Reshaping an antibody against a stress-response A/B barrel protein

The antibody Fv in this example covered a largely helical patch on a stress-response A/B barrel domain-containing protein from Sulfoacidibacillus. Serines, a glycine and prolines formed the middle of the patch, with charged side chains on either side. All structures and effects described here came from computational prediction, not measurement, and real binding may differ.

Target sequence: MVEHVVLIKWKADVSEAEKQHLLESLKALRDQIEGIQELRVGHNFSARSLGYDAGLVVTFADVESLSSYGPHPLHQKVAVRLNQAADLLALDFHPL

Starting antibody: VH: QVQLQQSGPGLVKPSGTLSLTCAVSGASSSVDHVWSWVRQSPGRGLEWIGGIYDNGVRFYSPSLKSRVTMSVDQPKNQFSLHLTSVTAADTAVYYCARQQVPSDYWGQGTLVTVSS VL: DIQLTQSPSSLSVSVGDRVTITCRASQAISQSLAWYQQKPGKAPKLLLYAADELESGVPSRFSGSGSGTDFTLTISSLQPEDFATYYCQHIYKYHFFGGGTKVEIK

Structure prediction before any mutation:
Amino acid sequence: MVEHVVLIKWKADVSEAEKQHLLESLKALRDQIEGIQELRVGHNFSARSLGYDAGLVVTFADVESLSSYGPHPLHQKVAVRLNQAADLLALDFHPL
Amino acid sequence: QVQLQQSGPGLVKPSGTLSLTCAVSGASSSVDHVWSWVRQSPGRGLEWIGGIYDNGVRFYSPSLKSRVTMSVDQPKNQFSLHLTSVTAADTAVYYCARQQVPSDYWGQGTLVTVSS
Amino acid sequence: DIQLTQSPSSLSVSVGDRVTITCRASQAISQSLAWYQQKPGKAPKLLLYAADELESGVPSRFSGSGSGTDFTLTISSLQPEDFATYYCQHIYKYHFFGGGTKVEIK
């Protein structure tokens, strides 16, 4: 089991509509890409976030599923726009 | 600018091993791409052979997986194809590629002939 | 394993014609499909990804549609440079190609 975590910090000129659109697009990937066991995306409400505004957590069965997710065309369709709109911090781990 | 340059012998004896190398040049900051080998013969069209993901995970075509290996030489920025026990049916133009949106890069193609 | 069946295998058309090429997957693949153009002696060129997304630099006369099992590539008004062989490809784990569709100018 692999956990893929992405923290999202919006750039200054990004509209609320675009932010909402991108988060909904990330949410929709759950049903579009094989190998996703769980996908959660949401707004940050913590003050201890170093300025990060939103988070994404994706659970995969294995490293092969994570590897297939990255270059997947439907993920890339969202990822290109997301990278233009935000600074991202990502990490991957096996649960202890 | 990413460029893919292929090398390797164009003639292989039957039952031998086909070996090709793809050299990658030009800096790329993108991630989440697949380094692929594809071949084409007149009777078969385009055939995907297999690919290597950024984390080293490999997928091989089920019809070829018993004869295919792929490898990466990270210091030389190269990836390679090895196909064993070749027959005349393996005669084709072989391409290496980085197949990923929004960028798609292909090598120049190498005709490999399997003949005595 | 997912199989992609393209139709037609070939067609003869005139400049200005609307061209439609289909690709059928043996099982649902959502929109995980790309379209390639290949001219003789050249490597394939990506036209569309994610079934309907146009690659940068590809003319707007090319369009794609479909989800699940049935996909279509359309050329709205064929140009002399568009005669080629067109391939669909599934883009997930195993990147299988369709059999190709040869578009010839009359």

Residues were numbered sequentially along each chain, not by an antibody convention. At the start, heavy-chain Y53, N55, V57 and F59 lay along target E64, S67 and S68, while heavy-chain D32 and V34 met target G70 and P71. Heavy-chain V101 and P102 reached target Q76 and V80. Light-chain A50 and I91 rested on target P73, light-chain Y92 spanned target E34, S68 and H72, and light-chain D52 and E53 formed salt bridges with target K77. This antibody served as the first running best.

Design 1 combined heavy-chain Y to I at position 53 and F to Y at position 59 with light-chain Y to E at position 49 and I to L at position 91. Computed binding fell sharply. The antibody could not be placed reliably, so its new contacts were unknown. Losing the heavy-chain Y53 ring, which had covered target S67, S68 and P71, was one possible cause.

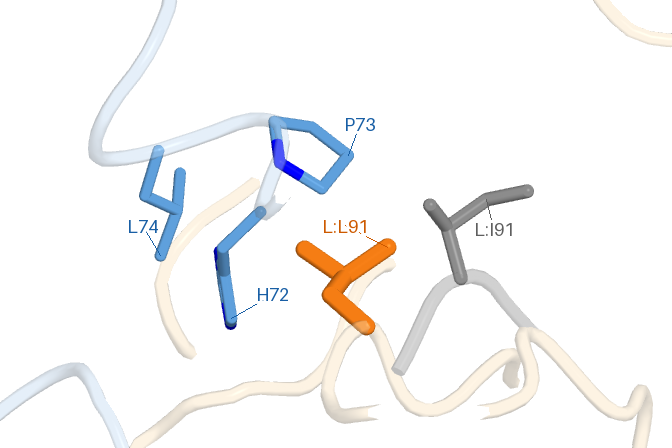
Light-chain I to L at position 91, with the old side chain in gray, the new one in orange and target H72, P73 and L74 in blue. Here and below, any dashes link polar atoms that lie close in one sampled model; the text follows the consensus of the predictions, so the two can differ.

Design 2 carried heavy-chain D to V at position 32 and V to H at position 57, plus light-chain A to K at position 50. It was predicted to destabilize the complex greatly, and no dependable arrangement emerged. Heavy-chain V57 had lain against target E64 and S67, and light-chain A50 against target P73, so their larger replacements may have lacked room.

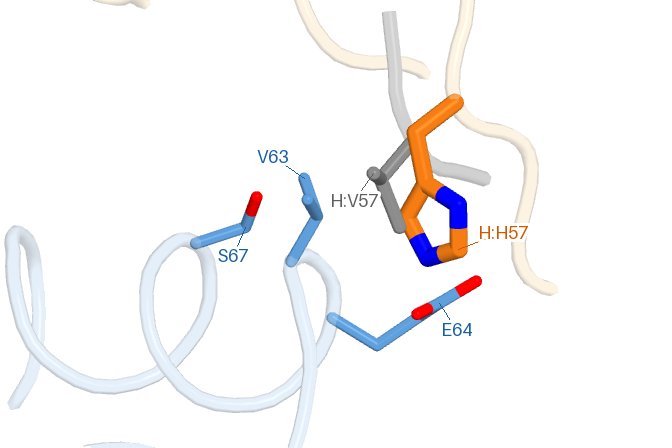
Heavy-chain V to H at position 57, overlaid on the earlier pose beside target V63, E64 and S67.

Design 3 changed heavy-chain D to S at position 32, along with light-chain S to Y at position 32, Y to R at position 92 and K to Q at position 93. The set was predicted to be neutral and was not kept. The antibody shifted, with light-chain Y32 covering target P71, H72 and P73, and both it and light-chain R92 hydrogen bonding to target S68. However, that arginine lacked the old tyrosine's hold on target E34, and heavy-chain V34 and Y53 left target P71. Gains and losses apparently balanced.

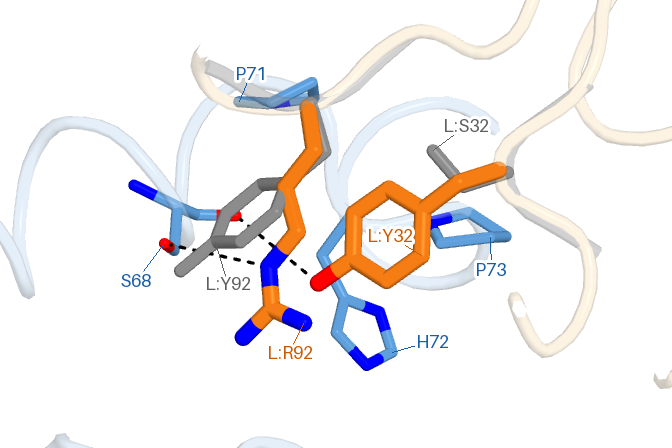
Light-chain Y to R at position 92 and S to Y at position 32 near target S68, P71, H72 and P73, with the old antibody overlaid on the new pose.

Design 4 introduced heavy-chain V to P at position 57 and F to Q at position 59, with light-chain Y to E at position 49. It was predicted to weaken binding. Both original heavy-chain residues had touched target E64, and proline may have distorted their loop, but the new complex was too uncertain to tell.

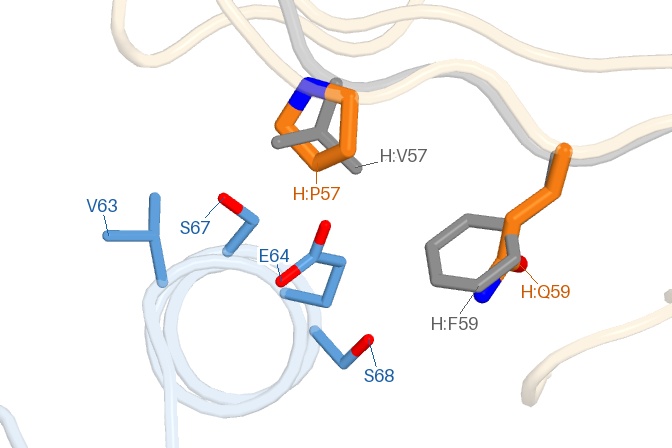
Heavy-chain V to P at position 57 and F to Q at position 59, overlaid on the earlier pose near target E64, S67 and S68.

In design 5, heavy-chain F to Y at position 59 accompanied light-chain S to D at position 32, A to F at position 50 and K to H at position 93. Computed binding dropped steeply, leaving no trustworthy placement. A phenyl ring may have been too large where light-chain A50 had met target P73, although no substitution could be singled out.

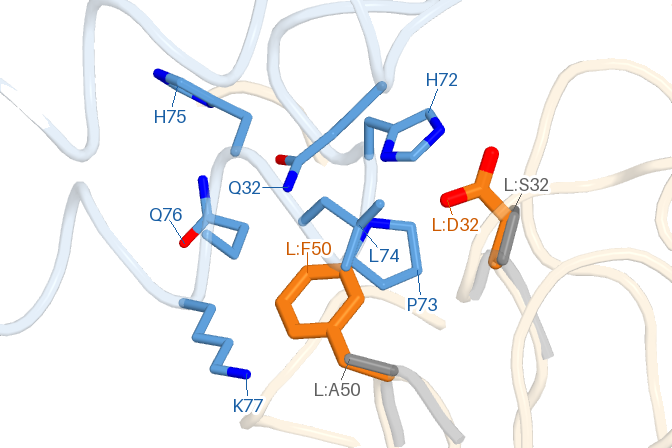
Light-chain A to F at position 50 and S to D at position 32, overlaid on the earlier pose near target Q32 and H72 through K77.

Design 6 made a single substitution, heavy-chain N to D at position 55, which was predicted to strengthen binding. Aspartate kept the hydrogen bond to target S67, and its charged carboxylate may have been a better acceptor than the amide. Elsewhere, heavy-chain V101 reached target P73 and light-chain I29 and S32 engaged target E34, while light-chain D52 lost its salt bridge, so the benefit need not have been local. This became the running best.

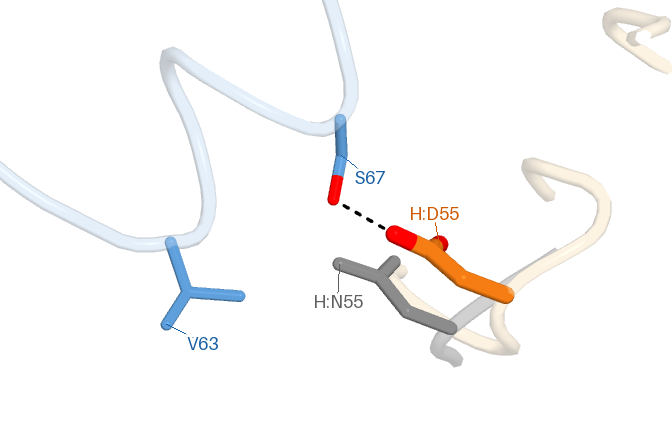
Heavy-chain N to D at position 55, beside target V63 and S67.

Design 7 added heavy-chain V to L at position 34, with light-chain H to R at position 90 and Y to Q at position 92. The combination was predicted to be deleterious. Light-chain R90 replaced a hydrogen bond to target E34 with a salt bridge, but light-chain S32 lost its own bond to that glutamate, and heavy-chain L34 only grazed target P71. The new charge pair apparently could not offset the other changes.

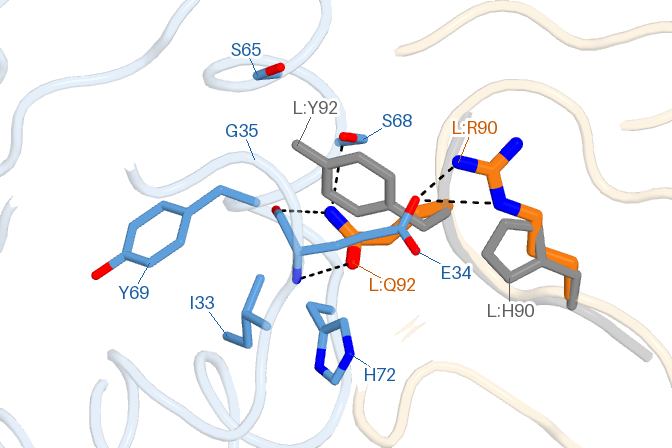
Light-chain Y to Q at position 92 and H to R at position 90, near target E34, S65, S68 and H72.

Design 8 changed only light-chain I to K at position 29, and computed binding went down. Isoleucine had rested against target E34, whereas lysine found no lasting partner despite its complementary charge. Light-chain Y92 also lost a hydrogen bond to the backbone of target S65, suggesting that the hydrophobic isoleucine had helped to support the neighboring loops.

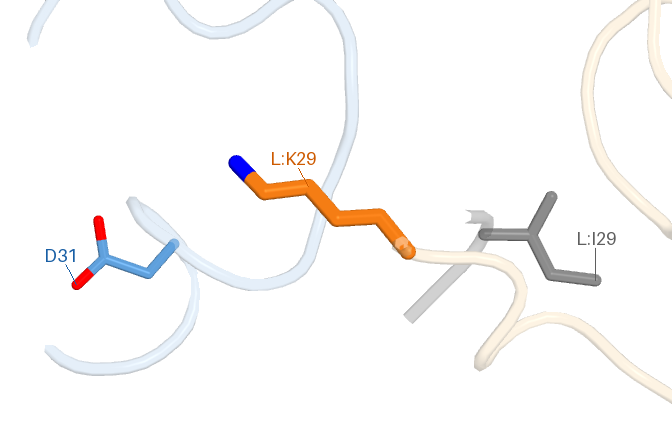
Light-chain I to K at position 29 near target D31, with the old antibody overlaid on the new pose.

Design 9 paired heavy-chain F to V at position 59 with light-chain S to P at position 32 and Y to M at position 49. It was predicted to weaken binding severely, and its position on the target was unresolved. Proline could not reproduce the hydrogen bonds from light-chain S32 to target E34 and H72, and may have strained the loop. The tyrosine ring against target P73 was also gone.

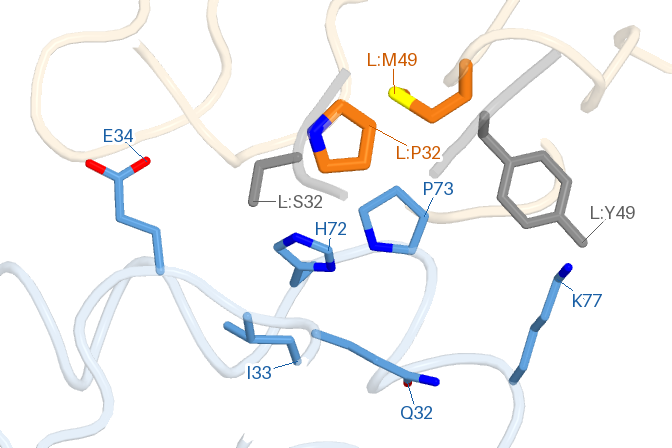
Light-chain S to P at position 32 and Y to M at position 49, near target E34, H72, P73 and K77.

Design 10 contained heavy-chain V to T at position 31 and V to P at position 57, plus light-chain S to F at position 32. These were predicted to be strongly deleterious. No reliable structure was available to explain why, though design 4 had also fared poorly with proline replacing heavy-chain V57 beside target S67. Bulk at light-chain position 32 was a less obvious cause, since design 3 had accommodated tyrosine there.

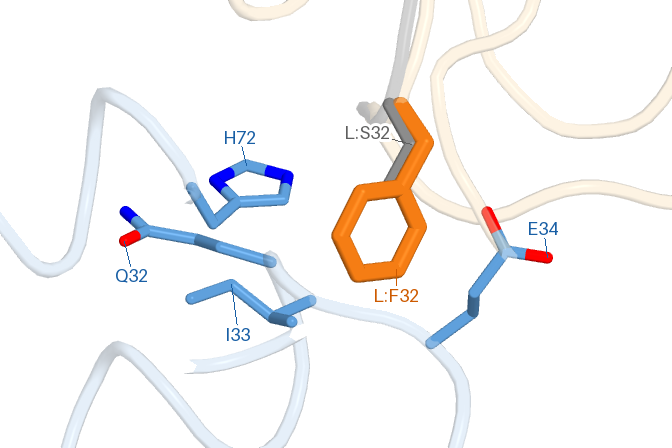
Light-chain S to F at position 32, overlaid on the earlier pose near target Q32, I33, E34 and H72.

Design 11 joined heavy-chain F to I at position 59 and V to L at position 101 with light-chain S to A at position 32 and I to A at position 91. Together they were predicted to stabilize the complex. Heavy-chain I59 and L101 preserved the contacts with target E64 and P73, respectively. The light-chain alanines gave up hydrogen bonds to target E34 and H72 and packing against target P73, while heavy-chain D32 gained a hydrogen bond to target Q76. Smaller light-chain residues may have let the antibody settle more favorably. All four substitutions passed into the new running best.

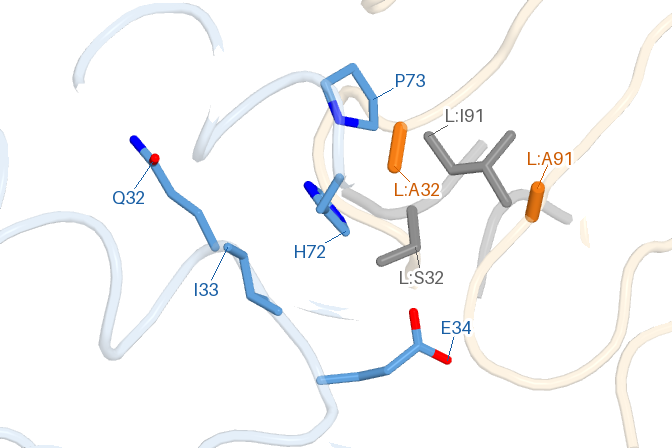
Light-chain S to A at position 32 and I to A at position 91, near target E34, H72 and P73.

Design 12 brought in heavy-chain W to Q at position 35 and Q to T at position 99, with light-chain Y to G at position 92. Computed binding went up. Neither heavy-chain position touched the target consistently, before or after. Glycine surrendered the tyrosine's broad contact around target E34, S65, S68 and H72, but salt bridges formed from light-chain D52 to target K77 and from light-chain K93 to target E64, and light-chain A32 met target L74. Removing the ring may have allowed this, though the heavy-chain substitutions could have acted indirectly. The design became the running best.

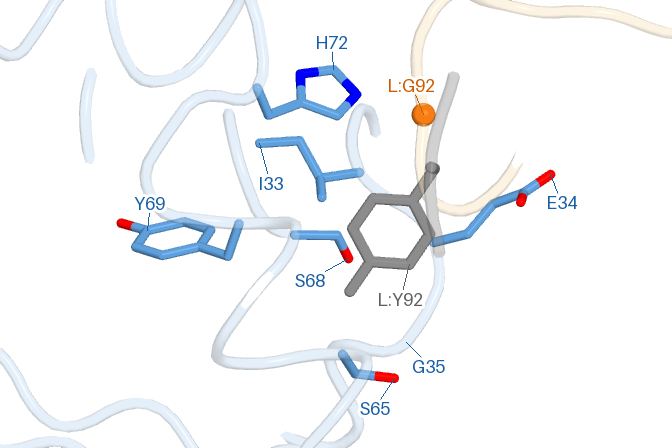
Light-chain Y to G at position 92, near target E34, S65, S68 and H72.

Design 13 had heavy-chain H to L at position 33 and D to N at position 55, plus light-chain Q to K at position 31 and Y to L at position 94. Computed binding was essentially unchanged, and the running best stood. Heavy-chain N55 still hydrogen bonded to target S67. Light-chain K31 brought positive charge near target K77 and light-chain K93 lost its salt bridge, but new heavy-chain packing against target V63 and Q76 may have compensated.

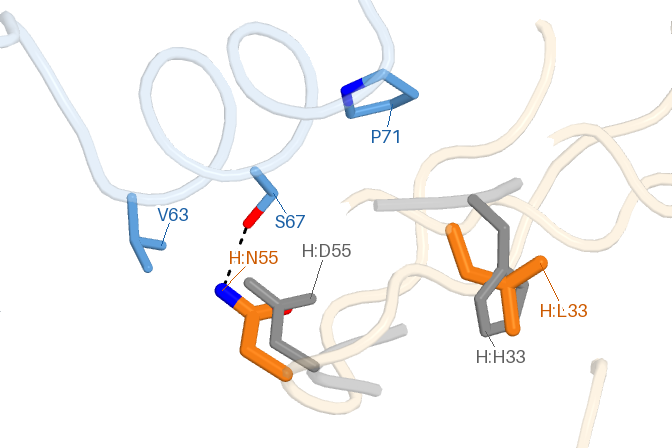
Heavy-chain D to N at position 55 and H to L at position 33, near target V63, S67 and P71.

The sole substitution in design 14, light-chain A to V at position 91, was predicted to destabilize the complex. Valine pressed against target P73, which alanine had only brushed, and light-chain A50 gained contacts too. Added contact did not account for the decline, but the branched side chain may have hindered seating over the rigid proline.

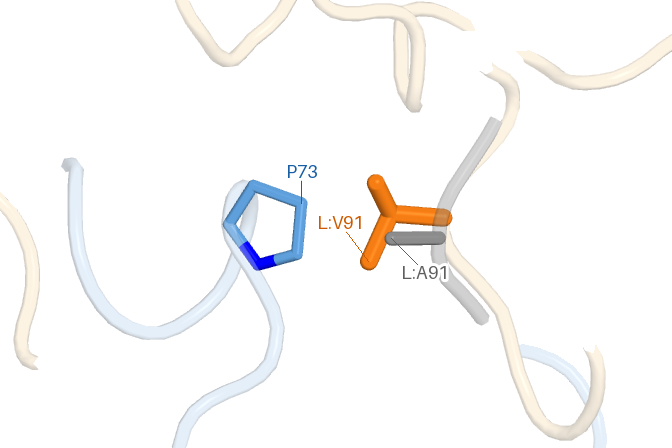
Light-chain A to V at position 91, beside target P73.

Design 15 combined heavy-chain D to G at position 32 and L to V at position 101 with light-chain S to K at position 30. It was predicted to weaken binding greatly. Glycine lost the aspartate's packing against target G70 and its hydrogen bond to target Q76, the shorter valine no longer reached target P73, and lysine made only glancing contact with target Q32. Any of these losses could have contributed.

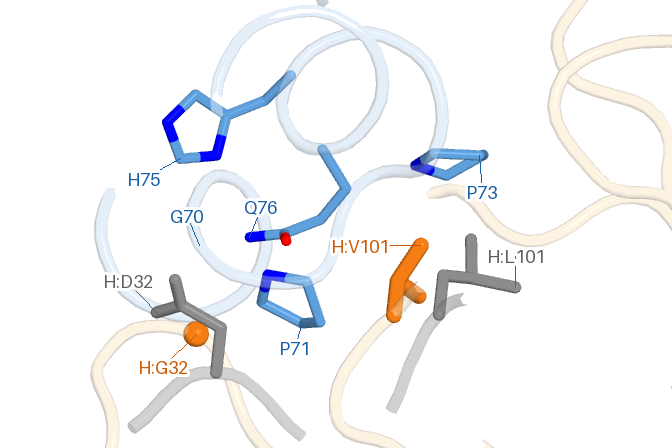
Heavy-chain L to V at position 101 and D to G at position 32, near target G70, P73 and Q76.

Design 16 carried heavy-chain H to M at position 33, with light-chain A to I at position 32, E to W at position 53 and A to Q at position 91. A large fall in computed binding followed. Tryptophan still lay against target K77 but could not form the glutamate's salt bridge. Light-chain I32 and Q91 added bulk against target H72, P73 and L74, possibly repeating the difficulty of design 14.

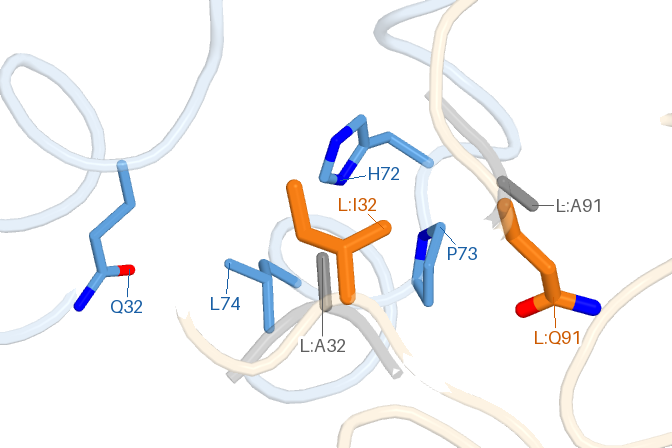
Light-chain A to I at position 32 and A to Q at position 91, near target Q32, H72, P73 and L74.

Design 17 changed heavy-chain D to E at position 32 and P to G at position 102, along with light-chain S to K at position 30 and Q to K at position 31. The set was predicted to be highly deleterious. Glutamate preserved the contacts with target G70 and Q76, but the antibody shifted, taking heavy-chain L101 off target P73 and Q76 and light-chain A32 off target L74. Exchanging proline for flexible glycine may have loosened the heavy-chain loop, or the lysines, now near target D31, may have favored the displacement.

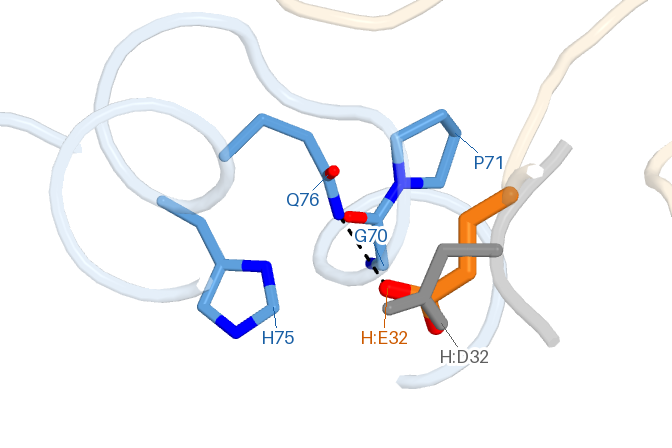
Heavy-chain D to E at position 32, near target G70, P71, H75 and Q76.

Design 12 was therefore the best overall, with a confidently modelled interface and far stronger predicted binding than the start. Its new residues were heavy-chain Q35, D55, I59, T99 and L101, and light-chain A32, A91 and G92.

Final antibody: VH: QVQLQQSGPGLVKPSGTLSLTCAVSGASSSVDHVQSWVRQSPGRGLEWIGGIYDDGVRIYSPSLKSRVTMSVDQPKNQFSLHLTSVTAADTAVYYCARTQLPSDYWGQGTLVTVSS VL: DIQLTQSPSSLSVSVGDRVTITCRASQAISQALAWYQQKPGKAPKLLLYAADELESGVPSRFSGSGSGTDFTLTISSLQPEDFATYYCQHAGKYHFFGGGTKVEIK

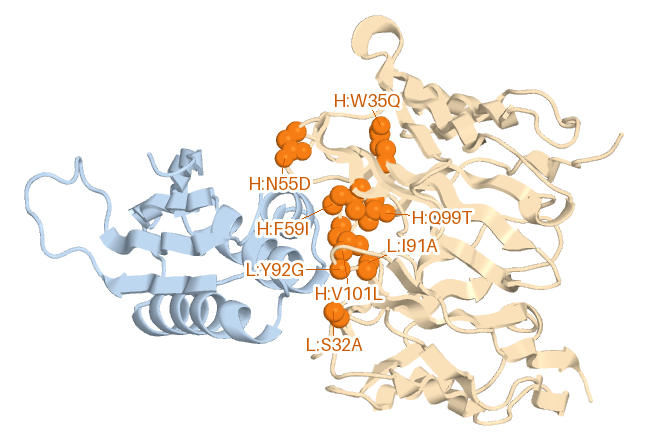
The whole final complex, with the target in pale blue, the antibody in pale orange and the side chains that differ from the start as orange spheres.

The predictions favored a binder with complementary charges at both ends of the helical stretch: acidic light-chain D52 and E53 for target K77, and basic light-chain K93 for target E64. They favored hydrogen bond acceptors at heavy-chain positions 55 and 32, facing target S67 and Q76, with aspartate at position 55 supported by a single substitution. Packing came from aromatic heavy-chain Y53 and aliphatic heavy-chain V34, V57, I59 and L101, spread from target E64 to Q76.

On the light chain, the predictions favored small side chains at positions 32, 91 and 92, near target H72, P73 and L74, although only position 91 was examined alone. They disfavored valine there and lysine in place of light-chain I29. Less certainly, because these substitutions came in groups, they also disfavored proline at heavy-chain position 57, large residues at light-chain position 50 and lysine in place of light-chain S30 beside target Q32.